The target was Cmr5, a protein of bacterial type III-B CRISPR systems.

Target sequence: MTKAENLDSRINEYSYKMVKELKDGKVNLVEIDKALGVLCNDGVYGYYVYCKSRADGKNDEKIKSPMFSQFISNIVKEFNDIVCSEKEIKSFKSLYEYDEYFSDLSKNIHKLLFFKDILEKILTYARYHAKAEDDINE

The site combined a lysine-rich loop, including K87, K90, S91 and K93, with helical residues such as D60, K64, K77, L95, Y96, E97 and E100. The binder was an antibody Fv.

Starting sequences: VH: QVQLQQSGPDVVRPGVSVKISCKGSGYTFTDNEMHWVKQSHAKSLEWIGVIDPENGETKYNQKFKGKAAITVDKSSSTAYLELARLTSEDSAIYYCASTDLDGVASYWGQGTSVTVSS VL: DIVLTQSPATLSVTPGDSVSLSCRASQTIRARLHWYQQKSHESPRLLIKYADRLESGIPSRFSGSGSGTDFTLSINSVETEDFGMYFCQQNYGDPYTFGAGTKLELK

A model of the two together, with the target as the first chain:
């Protein structure tokens, strides 16, 4: 018998880890607010393009940038079991496959909105975690 | 400069195992996936499988399951291909290949010749 | 397995000729088709990624086109260093597969 996992718990655990990894990667936590704003105004594909454009790097380094890994690739990998684009990602280190994944996702409104809900919750919880730390340190 | 250096040629008897190494340099070893490719008679090429050096996760061509085992040693930036229970059909040149940002094998080792001789 | 059928098996040409090499997939692979060159006693060399993206450092006389099932590698004005084997490869399906190759040789 397969035990059902609590999606909200998985989202919260990811969000906490995300804030830690962004700090370790020396990314200003205001980026969480910026990304959430883009998601709300421009949707999932706009969010993808924005985060990818904010990922500093050339060639092979863009994938490991915290702006790409924490906001895009690690989320796709973490929640791949419940959000499936039309074409499965075969390499989580391939920028081309992420481009294709989000393009395909944009063609299915039900999957798109479900993924958007997941992203919004992740970023909202991450904002709360980041704000609590900023209040303490400021 | 990215460089993949493979171990030297092997001549082995049927039924024995062989382990080929592929040492990567000039890049962060765990940033790229490592593929193994077999080139047999008439220059035909077959994909064996891939490993993500960061976490050790592998994916195999079903044809090579039970025949091939792909591993890495992160501390030495080296990938390995082990071939079990060799037969004459395993005689080939074996390549390692590292992927680029687009997930395409763009950096290749020099190849390792394996000859299975009775 | 997705079968990639390359044709012709051999092309005999004179330097300066322009040629086209065909690769046909047994089912759609979208644009996930890559072209490699392999000269005698050498490792494969990536030429074209994703049907039409020229790899850095590859001469502009090489170009690629196609999507779905039909793909073409074109060499405009063949040079003597271009002789060798040409393979297409797909990374759409499971497993990844290669074509049998086209040999480009001096006439």
């Amino acid at each position: 018998m397969t035990k059902a996992e609590n999606l909200d718990s998985r989202i919260n655990e990811y969000s906490y880890k995300m804030v830690k990894e962004l700090k370790d990667g020396k990314v200003n936590l205001v980026e969480i607010d910026k990304a959430l704003g883009v998601l709300c105004n421009d949707g999932v594909y706009g969010y993808y393009v924005y985060c990818k454009s904010r990922a500093d790097g050339k060639n092979d380094e863009k994938i490991k940038s915290p702006m790409f890994s924490q906001f895009i690739s690690n989320i796709v990998k973490e929640f791949n079991d419940i959000v499936c684009s039309e074409k499965e990602i075969k390499s989580f280190k391939s920028l081309y496959e992420y481009d294709e994944y989000f393009s395909d996702l944009s063609k299915n409104i039900h999957k798109l909105l479900f993924f958007k809900d997941i992203l919004e919750k992740i970023l909202t919880y991450a904002r709360y975690h980041a704000k609590a730390e900023d209040d303490i340190n400021e | 400069q990215v460089q993949l250096q493979q171990s030297g040629p092997d001549v082995v008897r049927p039924g024995v195992s062989v382990k080929i190494s592929c040492k990567g340099s000039g890049y962060t070893f765990t940033d790229n996936e490592m593929h193994w490719v077999k080139q047999s008679h008439a220059k035909s090429l077959e994909w064996i499988g891939v490993i993500d050096p960061e976490n050790g996760e592998t994916k195999y061509n079903q044809k090579f399951k039970g025949k091939a085992a792909i591993t890495v040693d992160k501390s030495s930036s080296t990938a390995y291909l082990e071939l079990a229970r060799l037969t004459s059909e395993d005689s080939a040149i074996y390549y390692c290949a590292s992927t680029d940002l687009d997930g395409v094998a763009s950096y290749w080792g020099q190849g390792t010749s394996v000859t299975v001789s009775s | 397995d997705i079968v990639l059928t390359q044709s012709p098996a051999t092309l005999s040409v004179t330097p300066g000729d322009s040629v086209s090499l065909s690769c046909r997939a047994s089912q759609t692979i979208r644009a996930r088709l890559h072209w490699y060159q392999q000269k005698s006693h050498e490792s494969p060399r990536l030429l074209i990624k994703y049907a039409d993206r020229l790899e850095s450092g590859i001469p502009s006389r090489f170009s690629g086109s196609g999507s779905g099932t039909d793909f073409t590698l074109s060499i405009n004005s063949v040079e003597t260093e271009d002789f060798g084997m040409y393979f297409c490869q797909q990374n759409y399906g499971d497993p990844y597969t290669f074509g049998a190759g086209t040999k480009l040789e001096l006439k």

Binder residues carry HC (heavy chain) or LC (light chain), and unprefixed residues are the target's. Numbering is sequential along each chain. All structures and binding outcomes here were computed, not measured. Each mutant was compared with the parent, the best design up to that point.

For the HC L101Y mutant, predicted affinity rose. The CDR-H3 leucine had packed against N59, D60, I63 and L95 and shared a backbone hydrogen bond with L95. Tyrosine kept all but the I63 contact. Elsewhere, HC D102 gained a hydrogen bond to the backbone of target Y96, and LC Y96 met K90, so the benefit may have come from a better-seated interface. This mutant became the parent.

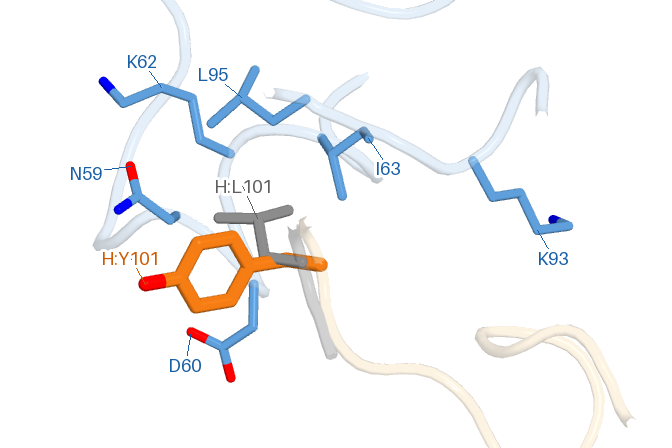
HC L101Y among target N59, D60, I63 and L95, with the old side chain gray, the new one orange and target residues blue. In every panel, a dashed line is a polar contact in that particular model; the discussion ignores those that don't recur across predictions.

Introducing HC Y101P lowered the predicted affinity. Proline preserved the backbone bond to L95 but packed only against D60. Its small ring probably could not cover the surface that tyrosine had spanned from N59 to L95.

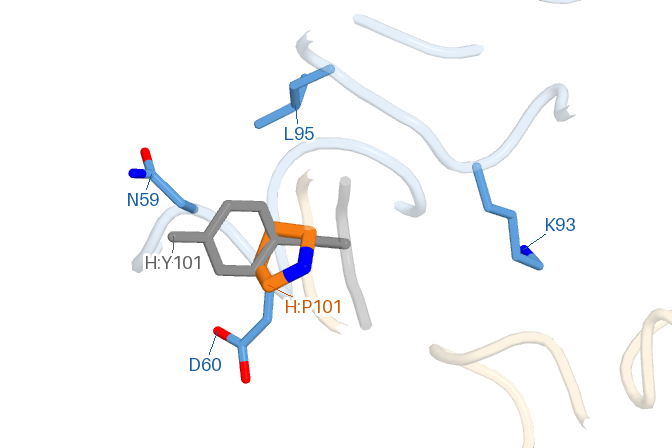
HC Y101P with target N59, D60 and L95.

HC E33T drew a prediction of much weaker binding. The CDR-H1 glutamate had hydrogen-bonded to S91 while lying against K93. Threonine kept only the K93 contact, probably lacking the reach and charge for this loop. The salt bridge from HC E57 to K77 and the packing of HC Y101 on L95 also disappeared.

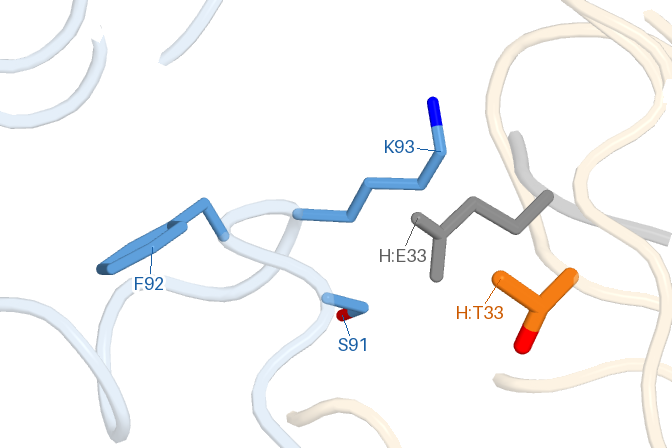
HC E33T with target S91, F92 and K93.

LC Y50T appeared highly unfavorable to binding in the model. The CDR-L2 tyrosine had rested against target Y96, whereas the mutant yielded no reliable complex. A small polar side chain presumably offered that aromatic ring too little surface.

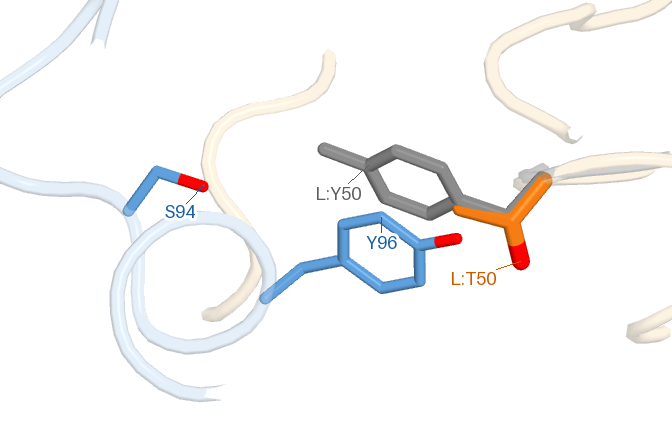
LC Y50T, overlaid on the parent's pose, with target S94 and Y96.

When LC R53Y was introduced, modelled binding weakened sharply. This CDR-L2 arginine had also packed against target Y96, but with tyrosine the Fv could not be placed with confidence. Arginine's flexibility or charge may have mattered, although the contacts did not settle the cause.

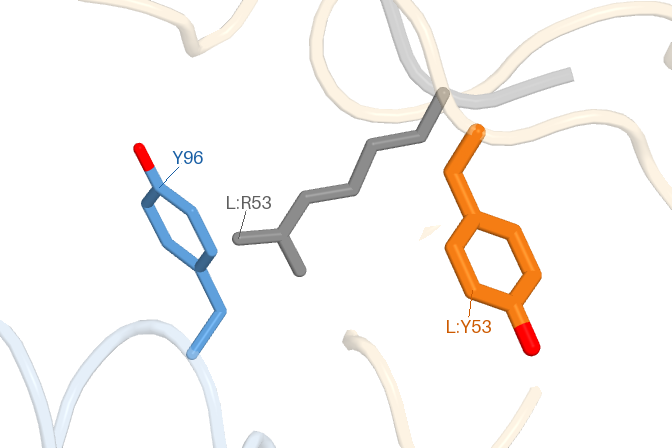
LC R53Y with target Y96.

For the HC E33Q mutant, computed affinity fell steeply. Glutamine is nearly the size of glutamate but neutral, and it only grazed S91, without the hydrogen bond or the K93 packing. The bonds from HC E57 to K77 and from HC D102 to target Y96 were lost too. Together with the threonine result, this suggested that length alone was insufficient and the negative charge was needed.

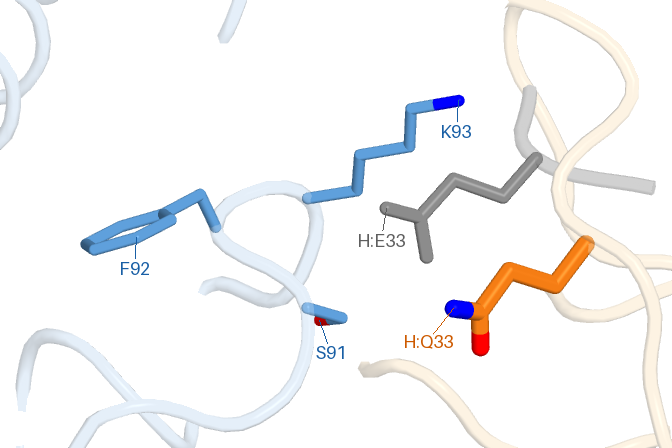
HC E33Q with target S91, F92 and K93.

Introducing LC Y50R greatly lowered the predicted affinity. The packing against target Y96 gave way to an uncertain binding mode. Arginine is large, but a flexible, charged chain was evidently a poor substitute for a ring here.

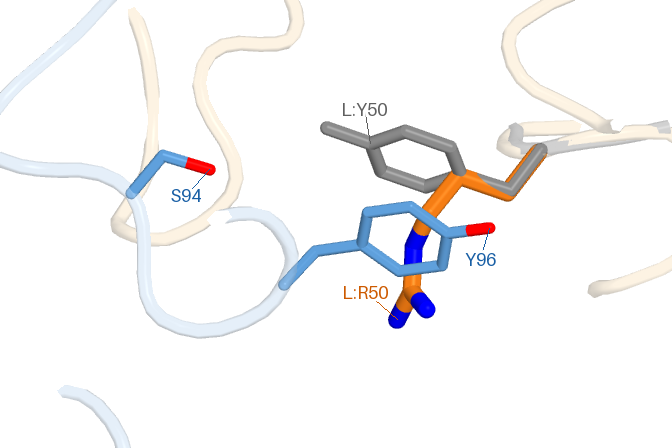
LC Y50R, overlaid on the parent's pose, with target S94 and Y96.

LC Y50I was predicted to bind less well. Isoleucine still packed against target Y96, and LC R32 now joined it. However, HC D102 lost its bond to that residue's backbone, LC R32 left K87, and LC Y96 left K90. A branched hydrophobic group seemed to replace the ring only in part.

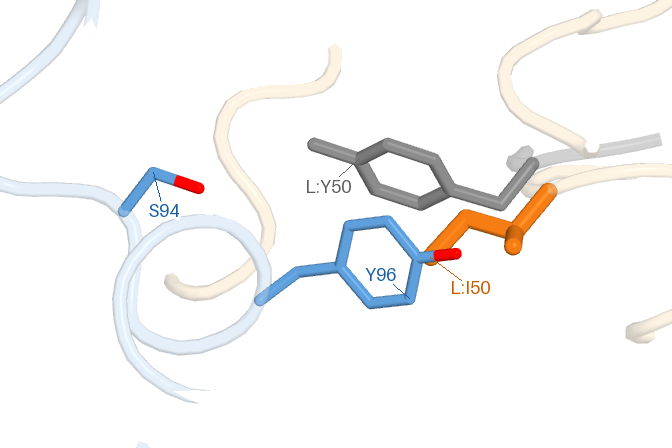
LC Y50I with target S94 and Y96.

HC Y101R appeared strongly unfavorable to computed binding. Arginine retained the backbone bond and packing at L95, but abandoned N59 and D60 and brought its positive charge close to K62, a likely source of repulsion. New contacts from HC T30 to K64 and HC E33 to F92 came with losses that included the HC E57 salt bridge.

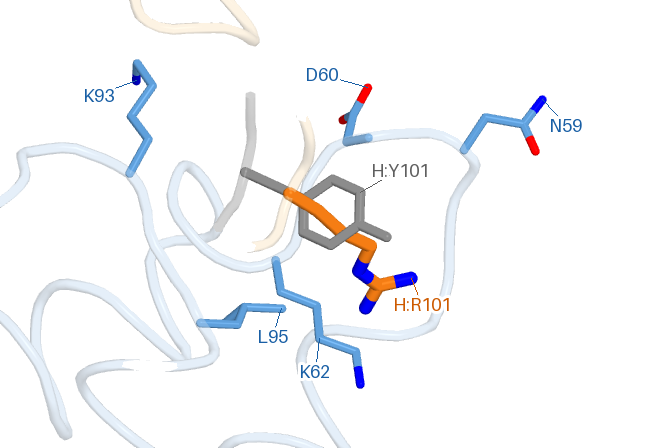
HC Y101R with target N59, D60, K62 and L95.

With HC E57D, binding was expected to weaken greatly. The CDR-H2 glutamate had formed a salt bridge with K77, while aspartate made no lasting contact. Light-chain packing on K87 and K90 was also reduced. Since the charge was unchanged, the missing methylene group probably left the carboxylate out of reach.

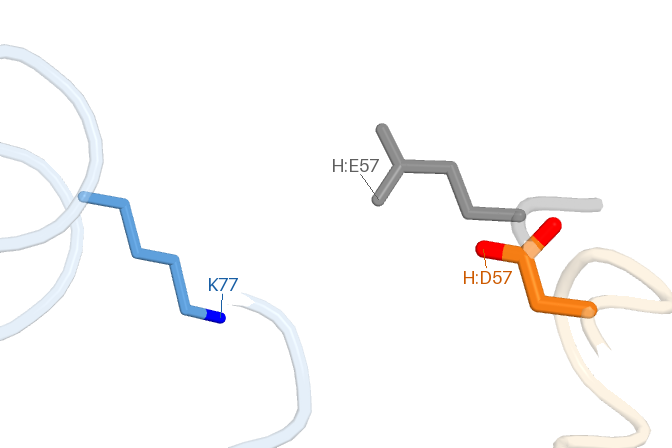
HC E57D with target K77.

For the LC R32Y mutant, predicted affinity increased. The CDR-L1 arginine had formed salt bridges with E97 and E100, but it also lay against the like-charged K87. Tyrosine packed against all of these and target Y96, and hydrogen-bonded to E100. Broader packing and relief of repulsion apparently outweighed the loss of the salt bridges and of a backbone hydrogen bond from LC Y92 to K87. This mutant became the parent, carrying HC L101Y forward.

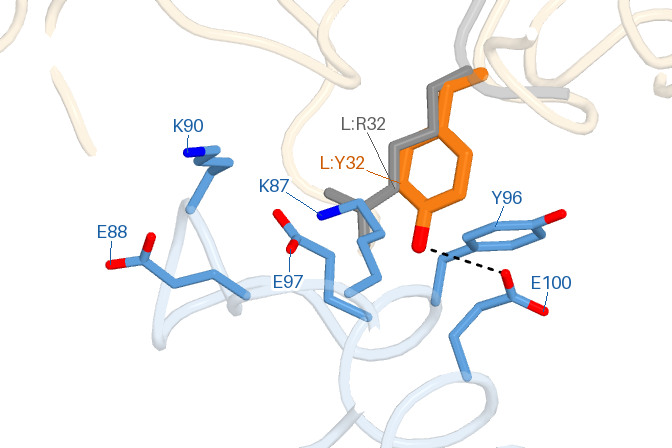
LC R32Y with target K87, Y96, E97 and E100.

Introducing LC Y50L reduced the modelled affinity. Leucine maintained contact with target Y96, and LC R30 gained a salt bridge to E86, but hydrogen bonds from HC T30 to K93 and HC D102 to target Y96 were lost. As with isoleucine, an aliphatic group seemed to support the surrounding interface less well than tyrosine.

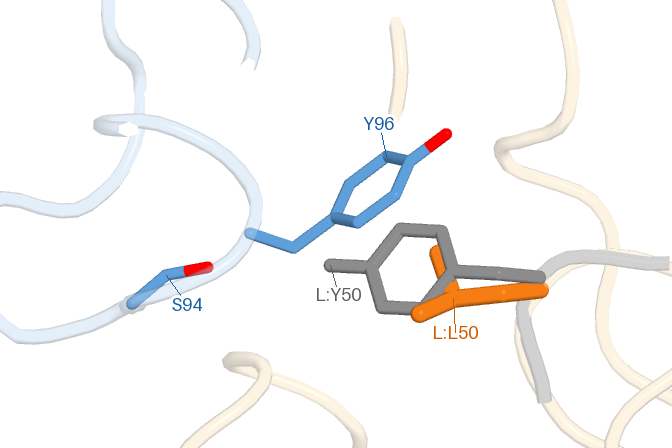
LC Y50L with target S94 and Y96.

LC G93A made no appreciable difference to predicted binding. In CDR-L3, glycine and alanine alike only brushed K90, so the added methyl group probably had little to gain or disturb. The salt bridge from LC R30 to E86 appeared again, and the parent was retained.

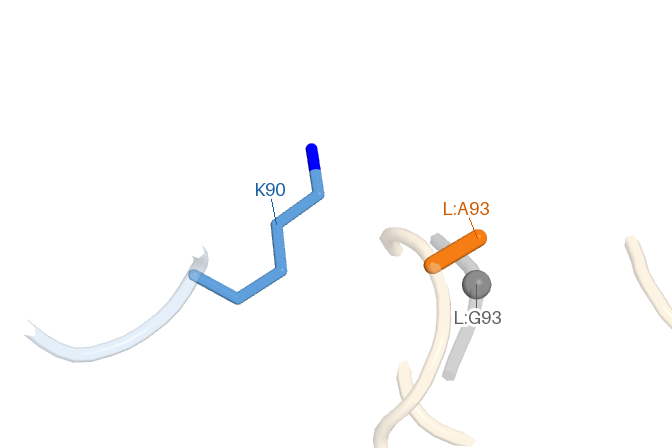
LC G93A with target K90.

LC Y32F appeared very unfavorable to binding in the model. Phenylalanine still packed against K87, target Y96 and E100, but lost the hydrogen bond to E100 and the contact with E97. The salt bridge from LC R30 to E86 did not compensate. Because only the hydroxyl had been removed, the result implied that these acidic neighbors needed a polar partner, which both arginine and tyrosine had supplied.

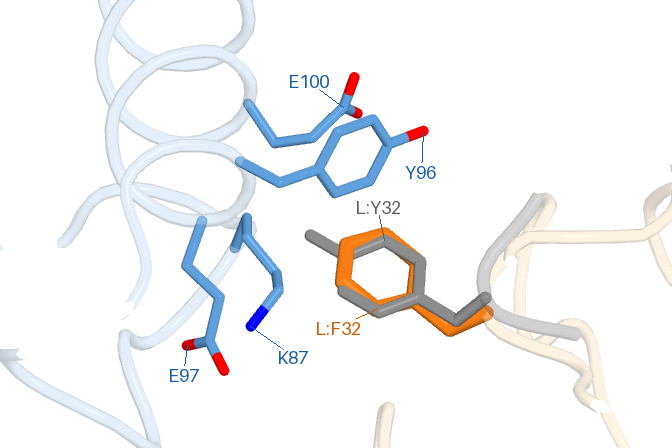
LC Y32F with target K87, Y96, E97 and E100.

When HC D100K was introduced, computed binding weakened drastically. The CDR-H3 aspartate had made only marginal contact with K93, yet the mutant gave no dependable complex. Direct contacts did not explain so large an effect. Reversing the charge may have repelled K93 or altered the shape of CDR-H3.

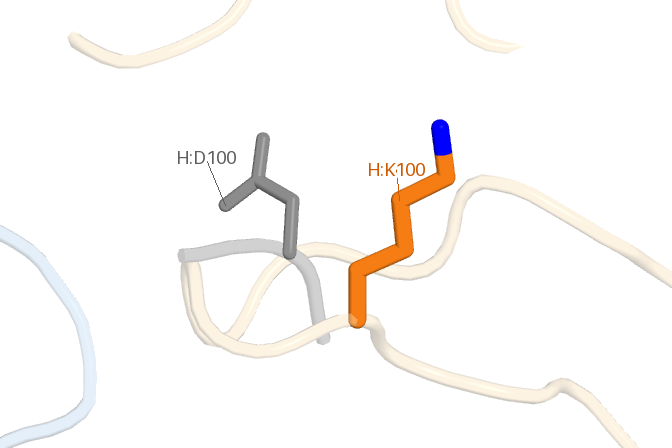
Close-up of HC D100K, with no target residue near enough to be drawn.

For the LC Y50D mutant, predicted affinity dropped sharply. Where tyrosine had packed against target Y96, aspartate produced no well-defined arrangement. Short and charged, it probably supplied little nonpolar surface and was costly to bury beside a ring.

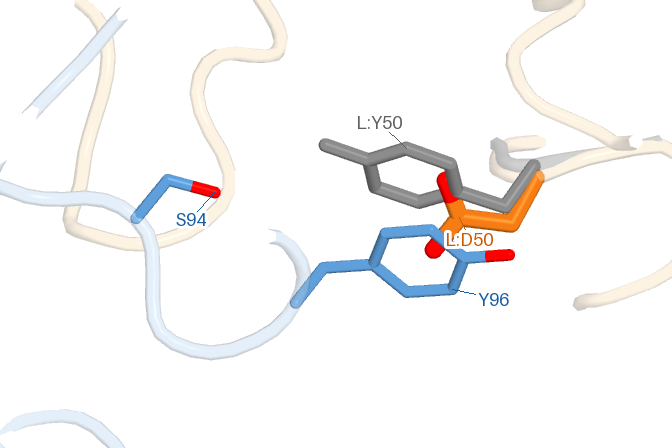
LC Y50D, overlaid on the parent's pose, with target S94 and Y96.

The best design overall was HC L101Y + LC R32Y. It had a confidently modelled interface and was predicted to bind far better than the starting Fv.

Final sequences: VH: QVQLQQSGPDVVRPGVSVKISCKGSGYTFTDNEMHWVKQSHAKSLEWIGVIDPENGETKYNQKFKGKAAITVDKSSSTAYLELARLTSEDSAIYYCASTDYDGVASYWGQGTSVTVSS VL: DIVLTQSPATLSVTPGDSVSLSCRASQTIRAYLHWYQQKSHESPRLLIKYADRLESGIPSRFSGSGSGTDFTLSINSVETEDFGMYFCQQNYGDPYTFGAGTKLELK

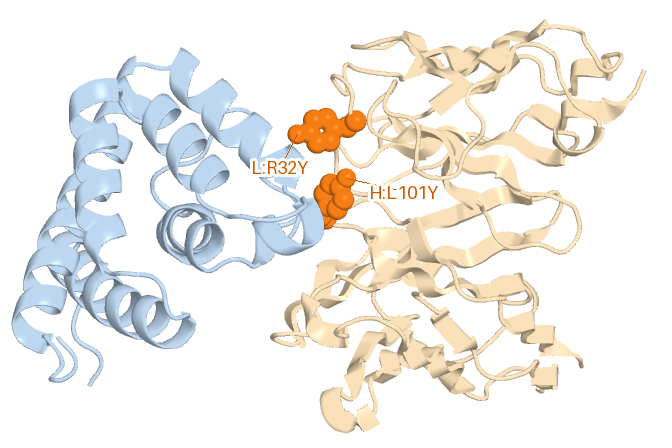
The final complex, with the target pale blue, the binder pale orange, and HC L101Y and LC R32Y as orange spheres.

On the heavy chain, the predictions favored acidic side chains facing the target's lysines. Glutamate was preferred at HC 33, for S91 and K93, and at HC 57, for K77, where reach seemed essential. HC D52 and HC E54 paired with K93 and HC D31 with K64, although these were never varied. HC 101 favored a large neutral side chain, with tyrosine the best tested, spanning N59, D60 and L95.

On the light chain, the predictions favored enclosing target Y96 with LC Y50, LC R53 and LC Y32, the last using its hydroxyl to engage E100. LC R30, also untested, paired with E100 and D104, while LC 93 accepted glycine or alanine. The changes to avoid were shortening or neutralizing the key glutamates, placing positive charge at HC 100 or HC 101, putting proline at HC 101 or tyrosine at LC 53, removing the LC Y32 hydroxyl, and replacing the LC Y50 ring, especially with a polar or charged side chain.